# Substitutions at an antibody interface with a winged helix-turn-helix protein

A protein surface that mixes exposed hydrophobic groups with acidic and basic side chains poses a double problem: a binder must cover the former without stranding the latter away from water or a partner. The target here, a winged helix-turn-helix domain-containing protein from Halobacteriales, presents such a site to an antibody Fv.

Target: MSERQPAEWMCNLDERIMELLKREGWATARHIERTMRMNASKGRSYERLRMLTYAGLVAPIFEDSTMYELTREGQMYLAGELDAQHQPRPNPQAV

Starting Fv: VH: EVQLVQSGAEVKKPGESLRISCKGSGYTSYAIILTWVRQMPGKGLEWMGRIYLDSSDTNYSPSFQGHVTISADKSISTAYLQWSSLKASDTAMYYCARLVGLRALIFAYWGQGTLVTVSS VL: DIQMTQSPSSLSASVGDRVTITCRASQSIGEDLNWYQQKPGKAPKLLIYAADDLASGVPSRFSGSGSGTDFTLTISSLQPEDFATYYCQQGSGSYPITFGQGTKVEIK

In silico complex, binder last:
């Protein structure tokens, strides 16, 4: 119903990752690489998973887990119910 | 961190009713699925059924359909396993676990277990 | 229903031994096979998921392999704390969810 409200740092792969997580429940960077029809190398996908995690849109299932799942905020984003610009802005170097 | 805390051990007589609980905390996921697993003394693990915490949508193992009731109270993040009339053969350890995935299913987190003893 | 058969049902081994446990599914489950460790008096714990991926905090002496119907759990150098029962579980999304019957590992 509502249009998604992306932040400027987000890219198309981020959208596809969150959609996959909603559909399948969890994914790894390797699984994303194997199933995506776009350029989604394991390294690229892991980078996006970290960015999405910092923004609170996805989360690892366990501490140090390679498996990620969609958060409540991530589902709200996909439904157009959350403005991603109001989430923490990812900075991979900040931590 | 996700934690699942189960209600305490129970000693019951045949024919009595019982409800045991599993309370979760630390969830960040959009959808939470809780499941119950029976382990009879000295035996293996048997999946009993699962429930979506939010919608109360349930699926039972054929072996347990009609024998137990699985329910939830999402306001307190709690799932329940209930018998209307216990039998001695219900004596077992009962675990709750968080089931993750839709395509590929994993028991990611486990509660500490609830020992149910049914004897005359 | 997908039946899971583990072999052996039990084994005894010495500290330092290589231990191998197998699990066979009655029909193909791809790579959707998980392994759990259960120590006496404790809840099961996820050990390996998706046939070969180690769960958080699991020592590297544990490894998994296989696809389709035949899967293997290996402990490369058995330690005293590895005394436990190990279960495989099919996670292919097919209900009912089923476990293998378990493999009890005893230290000599």
């Amino acid at each position: 119903m509502s249009e998604r409200q992306p932040a400027e740092w987000m890219c198309n792969l981020d959208e596809r990752i969150m959609e996959l997580l909603k559909r399948e429940g969890w994914a790894t960077a390797r699984h994303i690489e194997r199933t995506m029809r776009m350029n989604a190398s394991k390294g690229r996908s892991y980078e996006r998973l970290r960015m999405l995690t910092y923004a609170g849109l996805v989360a690892p299932i366990f501490e140090d887990s390679t498996m990620y799942e969609l958060t409540r905020e991530g589902q709200m984003y996909l439904a157009g119910e959350l403005d991603a610009q109001h989430q923490p802005r990812p900075n991979p170097q900040a931590v | 961190e996700v934690q699942l805390v189960q209600s305490g051990a129970e000693v019951k007589k045949p024919g009595e009713s019982l409800r045991i609980s599993c309370k979760g905390s630390g969830y960040t996921s959009y959808a939470i699925i809780l499941t119950w697993v029976r382990q009879m003394p000295g035996k293996g693990l048997e999946w009993m059924g699962r429930i979506y915490l939010d919608s109360s949508d349930t699926n039972y193992s054929p072996s347990f359909q009609g024998h137990v009731t699985i329910s939830a109270d999402k306001s307190i993040s709690t799932a329940y396993l209930q018998w209307s009339s216990l039998k001695a053969s219900d004596t077992a350890m009962y675990y709750c676990a968080r089931l993750v995935g839709l395509r590929a299913l994993i028991f990611a987190y486990w509660g500490q277990g609830t020992l149910v003893t049914v004897s005359s | 229903d997908i039946q899971m058969t583990q072999s052996p049902s039990s084994l005894s081994a010495s500290v330092g031994d290589r231990v191998t446990i197998t699990c066979r599914a009655s029909q193909s489950i791809g790579e959707d096979l998980n392994w759990y460790q259960q120590k006496p008096g404790k809840a099961p714990k996820l050990l390996i998921y998706a046939a070969d991926d180690l769960a958080s905090g699991v020592p590297s002496r544990f490894s998994g392999s296989g696809s389709g119907t035949d899967f293997t759990l290996t402990i490369s150098s058995l330690q005293p704390e590895d005394f436990a029962t190990y279960y495989c579980q099919q996670g292919s999304g097919s209900y009912p969810i089923t476990f293998g019957q378990g493999t009890k590992v005893e230290i000599k």

All structures are computer-generated, and binding effects are predicted from them, not measured. Numbering is sequential along each chain; heavy and light denote the antibody's chains.

## Step 1

Heavy S29L and A104M accompany light S56H. Originally, heavy S29 hydrogen-bonds to target E69, heavy A104 contacts target W26, and light S56 grazes target E63 and D64.

These substitutions are predicted to weaken binding. Methionine keeps the tryptophan contact and histidine engages target D64, but leucine cannot replace serine's hydrogen bond, a loss that may outweigh the gains.

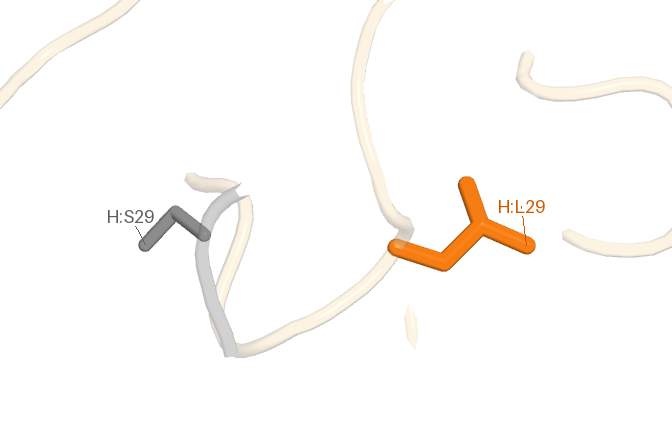
Heavy S29L, with the old binder overlaid on the new pose: old side chain gray, new orange, and no target residue (blue elsewhere) near enough to draw. Dashes in these pictures mark polar contacts in a single prediction; the text follows the consensus of the predictions, so the two can differ.

## Step 2

Heavy Y30R and A104F replace a tyrosine lying against target R72 and Q75 and the alanine beside target W26.

The variant is expected to fall far short of the running best. No reliable pose emerges, so contacts cannot explain the loss.

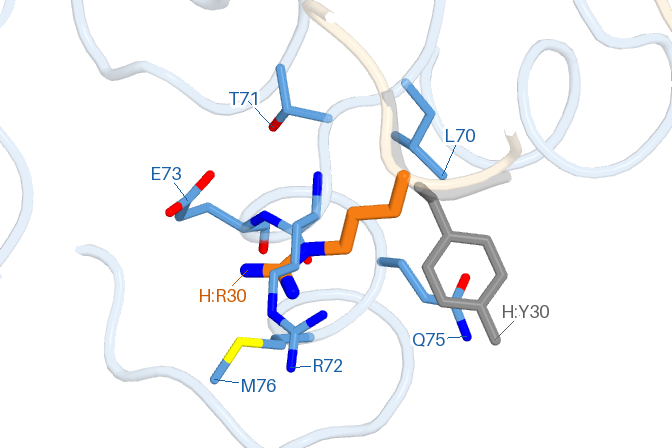
Heavy Y30R overlaid on the earlier pose, near target L70, R72 and Q75.

## Step 3

Heavy G101Q and I106R alter a glycine skirting target E24 to W26 and an isoleucine resting on target W26.

This sequence is predicted to bind much more loosely. Its placement is uncertain; crowding at the glycine or charge in a hydrophobic contact could be responsible.

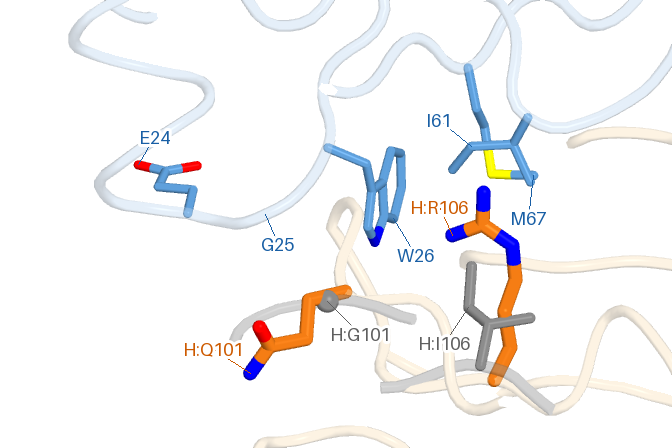
Heavy G101Q and I106R overlaid on the earlier pose, near target E24, W26 and M67.

## Step 4

Heavy R103G is paired with light S56I. The arginine forms a salt bridge with target E24, while the serine scarcely reaches the target.

In the model, the pair makes the binder far less adherent. No dependable structure results, though losing the salt bridge may contribute.

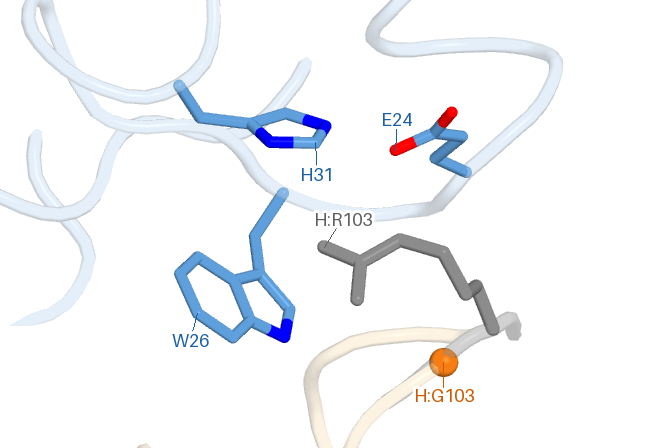
Heavy R103G overlaid on the earlier pose, near target E24, W26 and H31.

## Step 5

Heavy T28N, Y30N and R103L change residues whose backbones hydrogen-bond to target R72, L70 and E24, respectively.

With these substitutions, the complex is predicted to be much less stable. Its geometry is unresolved, leaving the cause open.

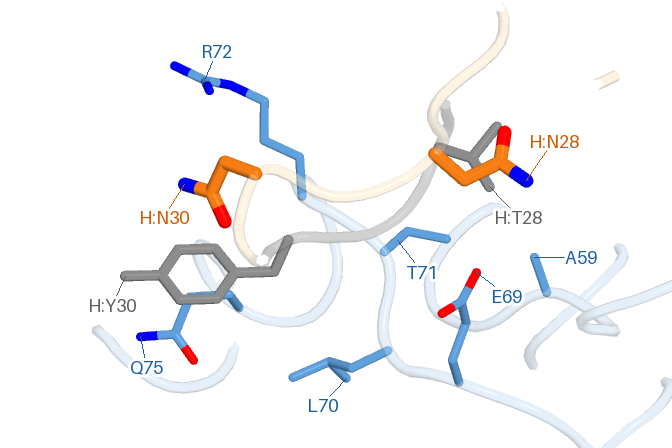
Heavy Y30N and T28N overlaid on the earlier pose, near target E69, L70 and R72.

## Step 6

Heavy Y30V and L102P join light Y49E. Heavy Y30 touches target R72, heavy L102 pairs backbones with target E24, and light Y49 covers target W26 and M67.

The computed interface is far less stable. No pose is trustworthy, but proline may disrupt the backbone pairing, and glutamate probably suits the hydrophobic patch poorly.

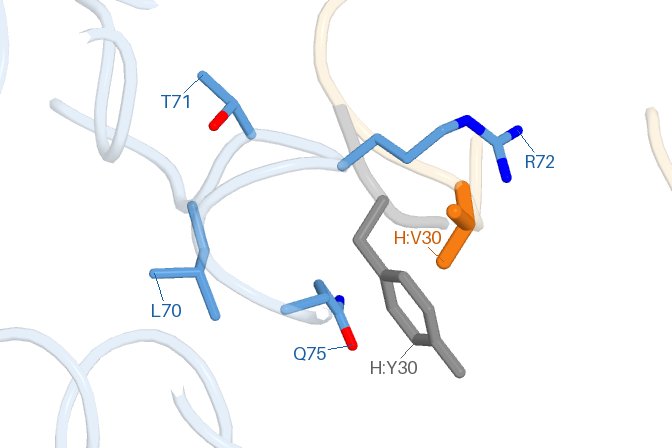
Heavy Y30V with target L70, R72 and Q75.

## Step 7

Heavy Y30M and R103K come with light Y49S. The outgoing residues bond to target L70, E24 and T66, respectively.

The calculation predicts weaker binding. Methionine touches target R72 without the backbone bond to L70, lysine loses the salt bridge, and serine only brushes target W26. These losses plausibly add up.

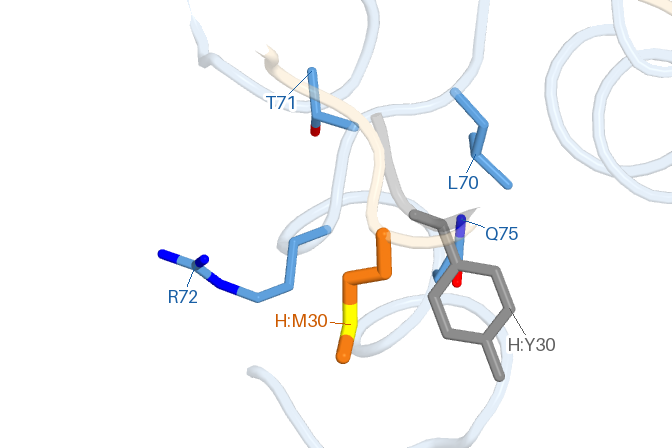
Heavy Y30M with target L70, R72 and Q75.

## Step 8

Heavy T28I, R98N and A108V affect, respectively, a backbone bond to target R72, a salt bridge to target E69 and packing against target F62.

Expected binding falls far below that of the running best, still the starting design. The pose is undetermined; leaving target E69 without its countercharge is one possible cause.

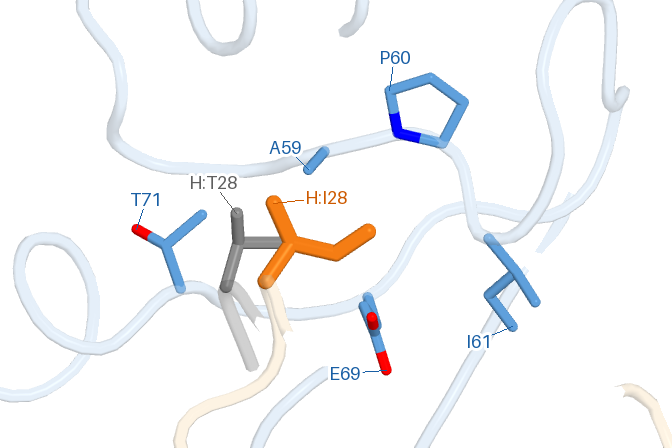
Heavy T28I overlaid on the earlier pose, near target A59, E69 and T71.

## Step 9

Heavy Y30R and light Y49V replace two tyrosines, the first contacting target L70, R72 and Q75, the second target W26, T66 and M67.

This sequence is predicted to bind more tightly and becomes the running best. Heavy R30 forms a salt bridge with target E69 and hydrogen-bonds to the backbone of target P60 and I61, while heavy S29 shifts to target T71 and R72. Light V49 preserves the hydrophobic contacts. Charge pairing with retained packing probably helps, although neither substitution is tested alone.

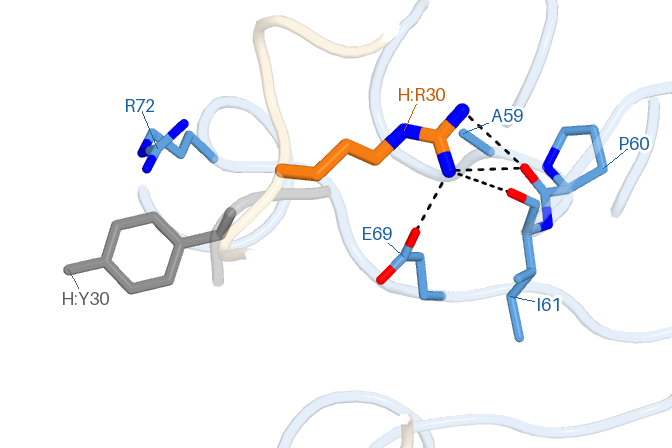
Heavy Y30R, with the old binder overlaid on the new pose, near target P60, I61 and E69.

## Step 10

Heavy S29N and V100L replace a serine contacting target T71, R72 and E73 and a valine against target W26 and I61.

The modelled binder grips the target more firmly, and both substitutions carry forward. Asparagine keeps the backbone bond to target R72, while leucine additionally reaches target M67, perhaps filling the hydrophobic patch better.

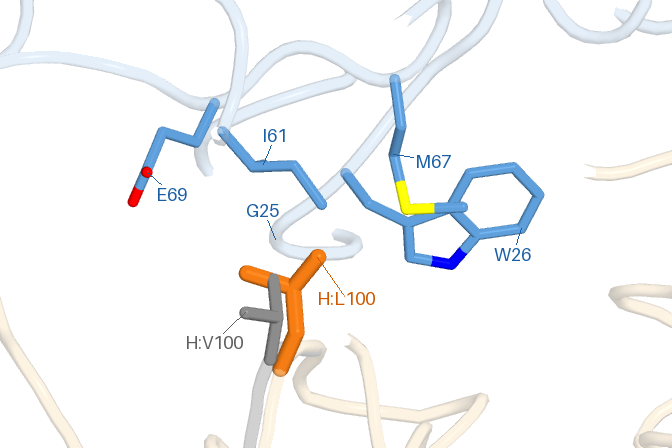
Heavy V100L with target W26, I61 and M67.

## Step 11

Heavy Y27H and G101N change residues that only skim target I61 to E63 and E24 to W26, respectively.

On acquiring them, the binder is expected to form a much less stable complex. No credible pose is found. Both replacements of heavy G101 accompany large losses, suggesting that the loop needs glycine's compactness or flexibility, though neither is isolated.

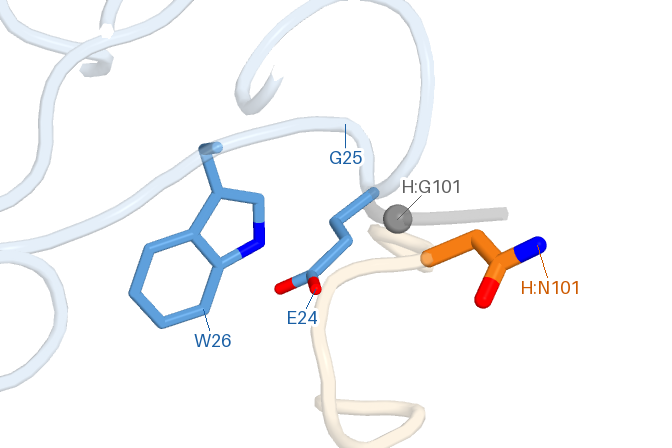
Heavy G101N with target E24, G25 and W26.

## Step 12

Heavy T28I accompanies the reversion heavy R30Y. The threonine's backbone bonds to target R72, and the arginine engages target P60 and E69.

The resulting interface is predicted to be less stable. Neither new residue holds a lasting contact, and heavy N29 trades target T71 and R72 for E69. This is consistent with arginine anchoring the loop.

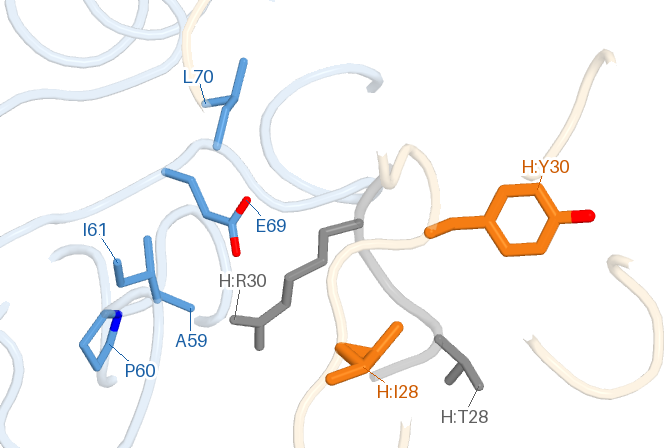
Heavy R30Y and T28I with target P60, I61 and E69.

## Step 13

Heavy L102V and R103Y join light D53Q. The leucine lies against target E24 and G25, the arginine now barely reaches target E24, and the aspartate contacts target T28 and R30.

The combination is predicted to weaken binding greatly. Valine loses target G25, tyrosine remains peripheral, and glutamine keeps target T28 but loses target R30. Reduced packing and the removal of negative charge near that arginine may both matter.

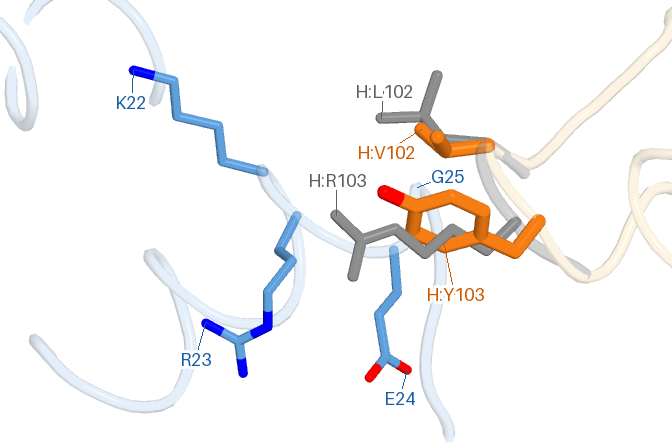
Heavy L102V and R103Y with target R23, E24 and G25.

## Step 14

Heavy Y109M and light S56R replace a tyrosine against target I61 and F62 and a serine hydrogen-bonded to target S65 and T66.

The variant is expected to trail the running best by a wide margin. Methionine retains only target F62, and arginine moves to target D64 and S65. Lost ring packing and serine hydrogen bonds are plausible causes.

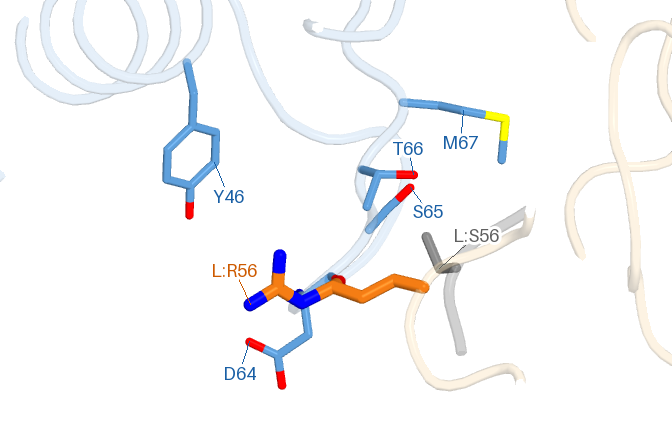
Light S56R with target D64, S65 and T66.

## Step 15

Heavy L100I, R103H and A104F are combined. The leucine touches target W26, I61 and M67, the arginine grazes target E24, and the alanine has no persistent contact.

This sequence is predicted to bind more tightly and becomes the running best. Phenylalanine settles against target W26, isoleucine gives up target M67, and histidine stays marginal. Aromatic packing may supply the gain. However, heavy R30 and F104 also occur together in step 2, so any benefit appears to depend on the surrounding sequence.

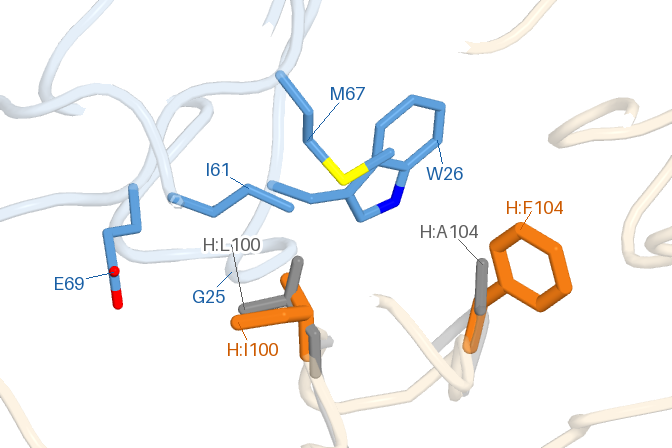
Heavy L100I and A104F with target W26, I61 and M67.

## Step 16

Heavy Y27H accompanies light E31D and D53Y. The tyrosine is peripheral, the glutamate forms a salt bridge with target R34, and the aspartate contacts target T28 and R30.

The modelled interface is far less stable. Light Y53 spreads across target W26, R30, H31 and R34, but heavy H27 and light D31 make no steady contact, and heavy I100 leaves target W26. The shorter acid probably cannot reach its partner, and the added ring may disturb existing packing.

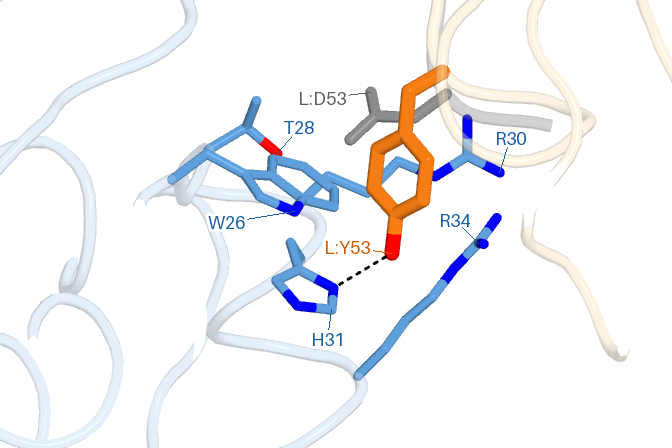
Light D53Y with target W26, R30, H31 and R34.

## The final design and what the target wants

The overall best design comes from step 15 and is predicted to bind far better than the start, with a confidently modelled interface. It carries heavy S29N, Y30R, V100I, R103H and A104F, plus light Y49V.

Final Fv: VH: EVQLVQSGAEVKKPGESLRISCKGSGYTNRAIILTWVRQMPGKGLEWMGRIYLDSSDTNYSPSFQGHVTISADKSISTAYLQWSSLKASDTAMYYCARLIGLHFLIFAYWGQGTLVTVSS VL: DIQMTQSPSSLSASVGDRVTITCRASQSIGEDLNWYQQKPGKAPKLLIVAADDLASGVPSRFSGSGSGTDFTLTISSLQPEDFATYYCQQGSGSYPITFGQGTKVEIK

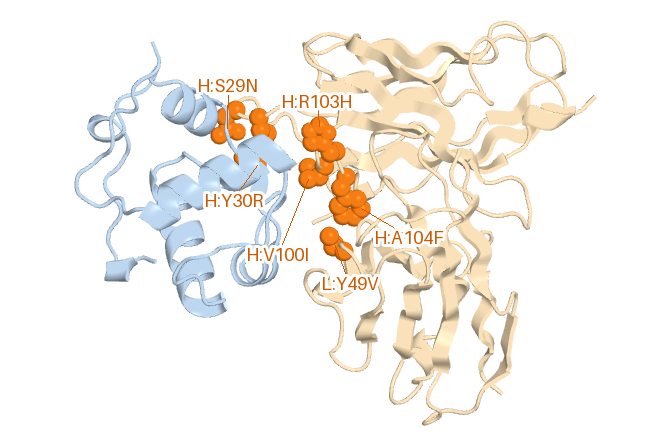
The final complex, with the target pale blue, the binder pale orange and side chains that differ from the start as orange spheres.

The predictions favor a hydrophobic cover for target W26, I61 and M67, built from aliphatic side chains at heavy 100, heavy 106 and light 49 and an aromatic ring at heavy 104. Heavy Y109 extends this cover to target F62.

Around that core, they favor complementary charges: heavy R30 and R98 for target E69, and light E31 and D52 for the basic patch of target R30 and R34. Backbone bonds from heavy N29 to target R72 and heavy L102 to target E24 complete the rim, with short polar side chains at light 53 and 56 meeting target T28 and T66.

They disfavor charge in the hydrophobic cover, replacement of heavy G101 or L102, shortening of heavy R98 or light E31, and bulk at light 53 or 56. Because every step combines substitutions, these preferences remain inferences about individual positions.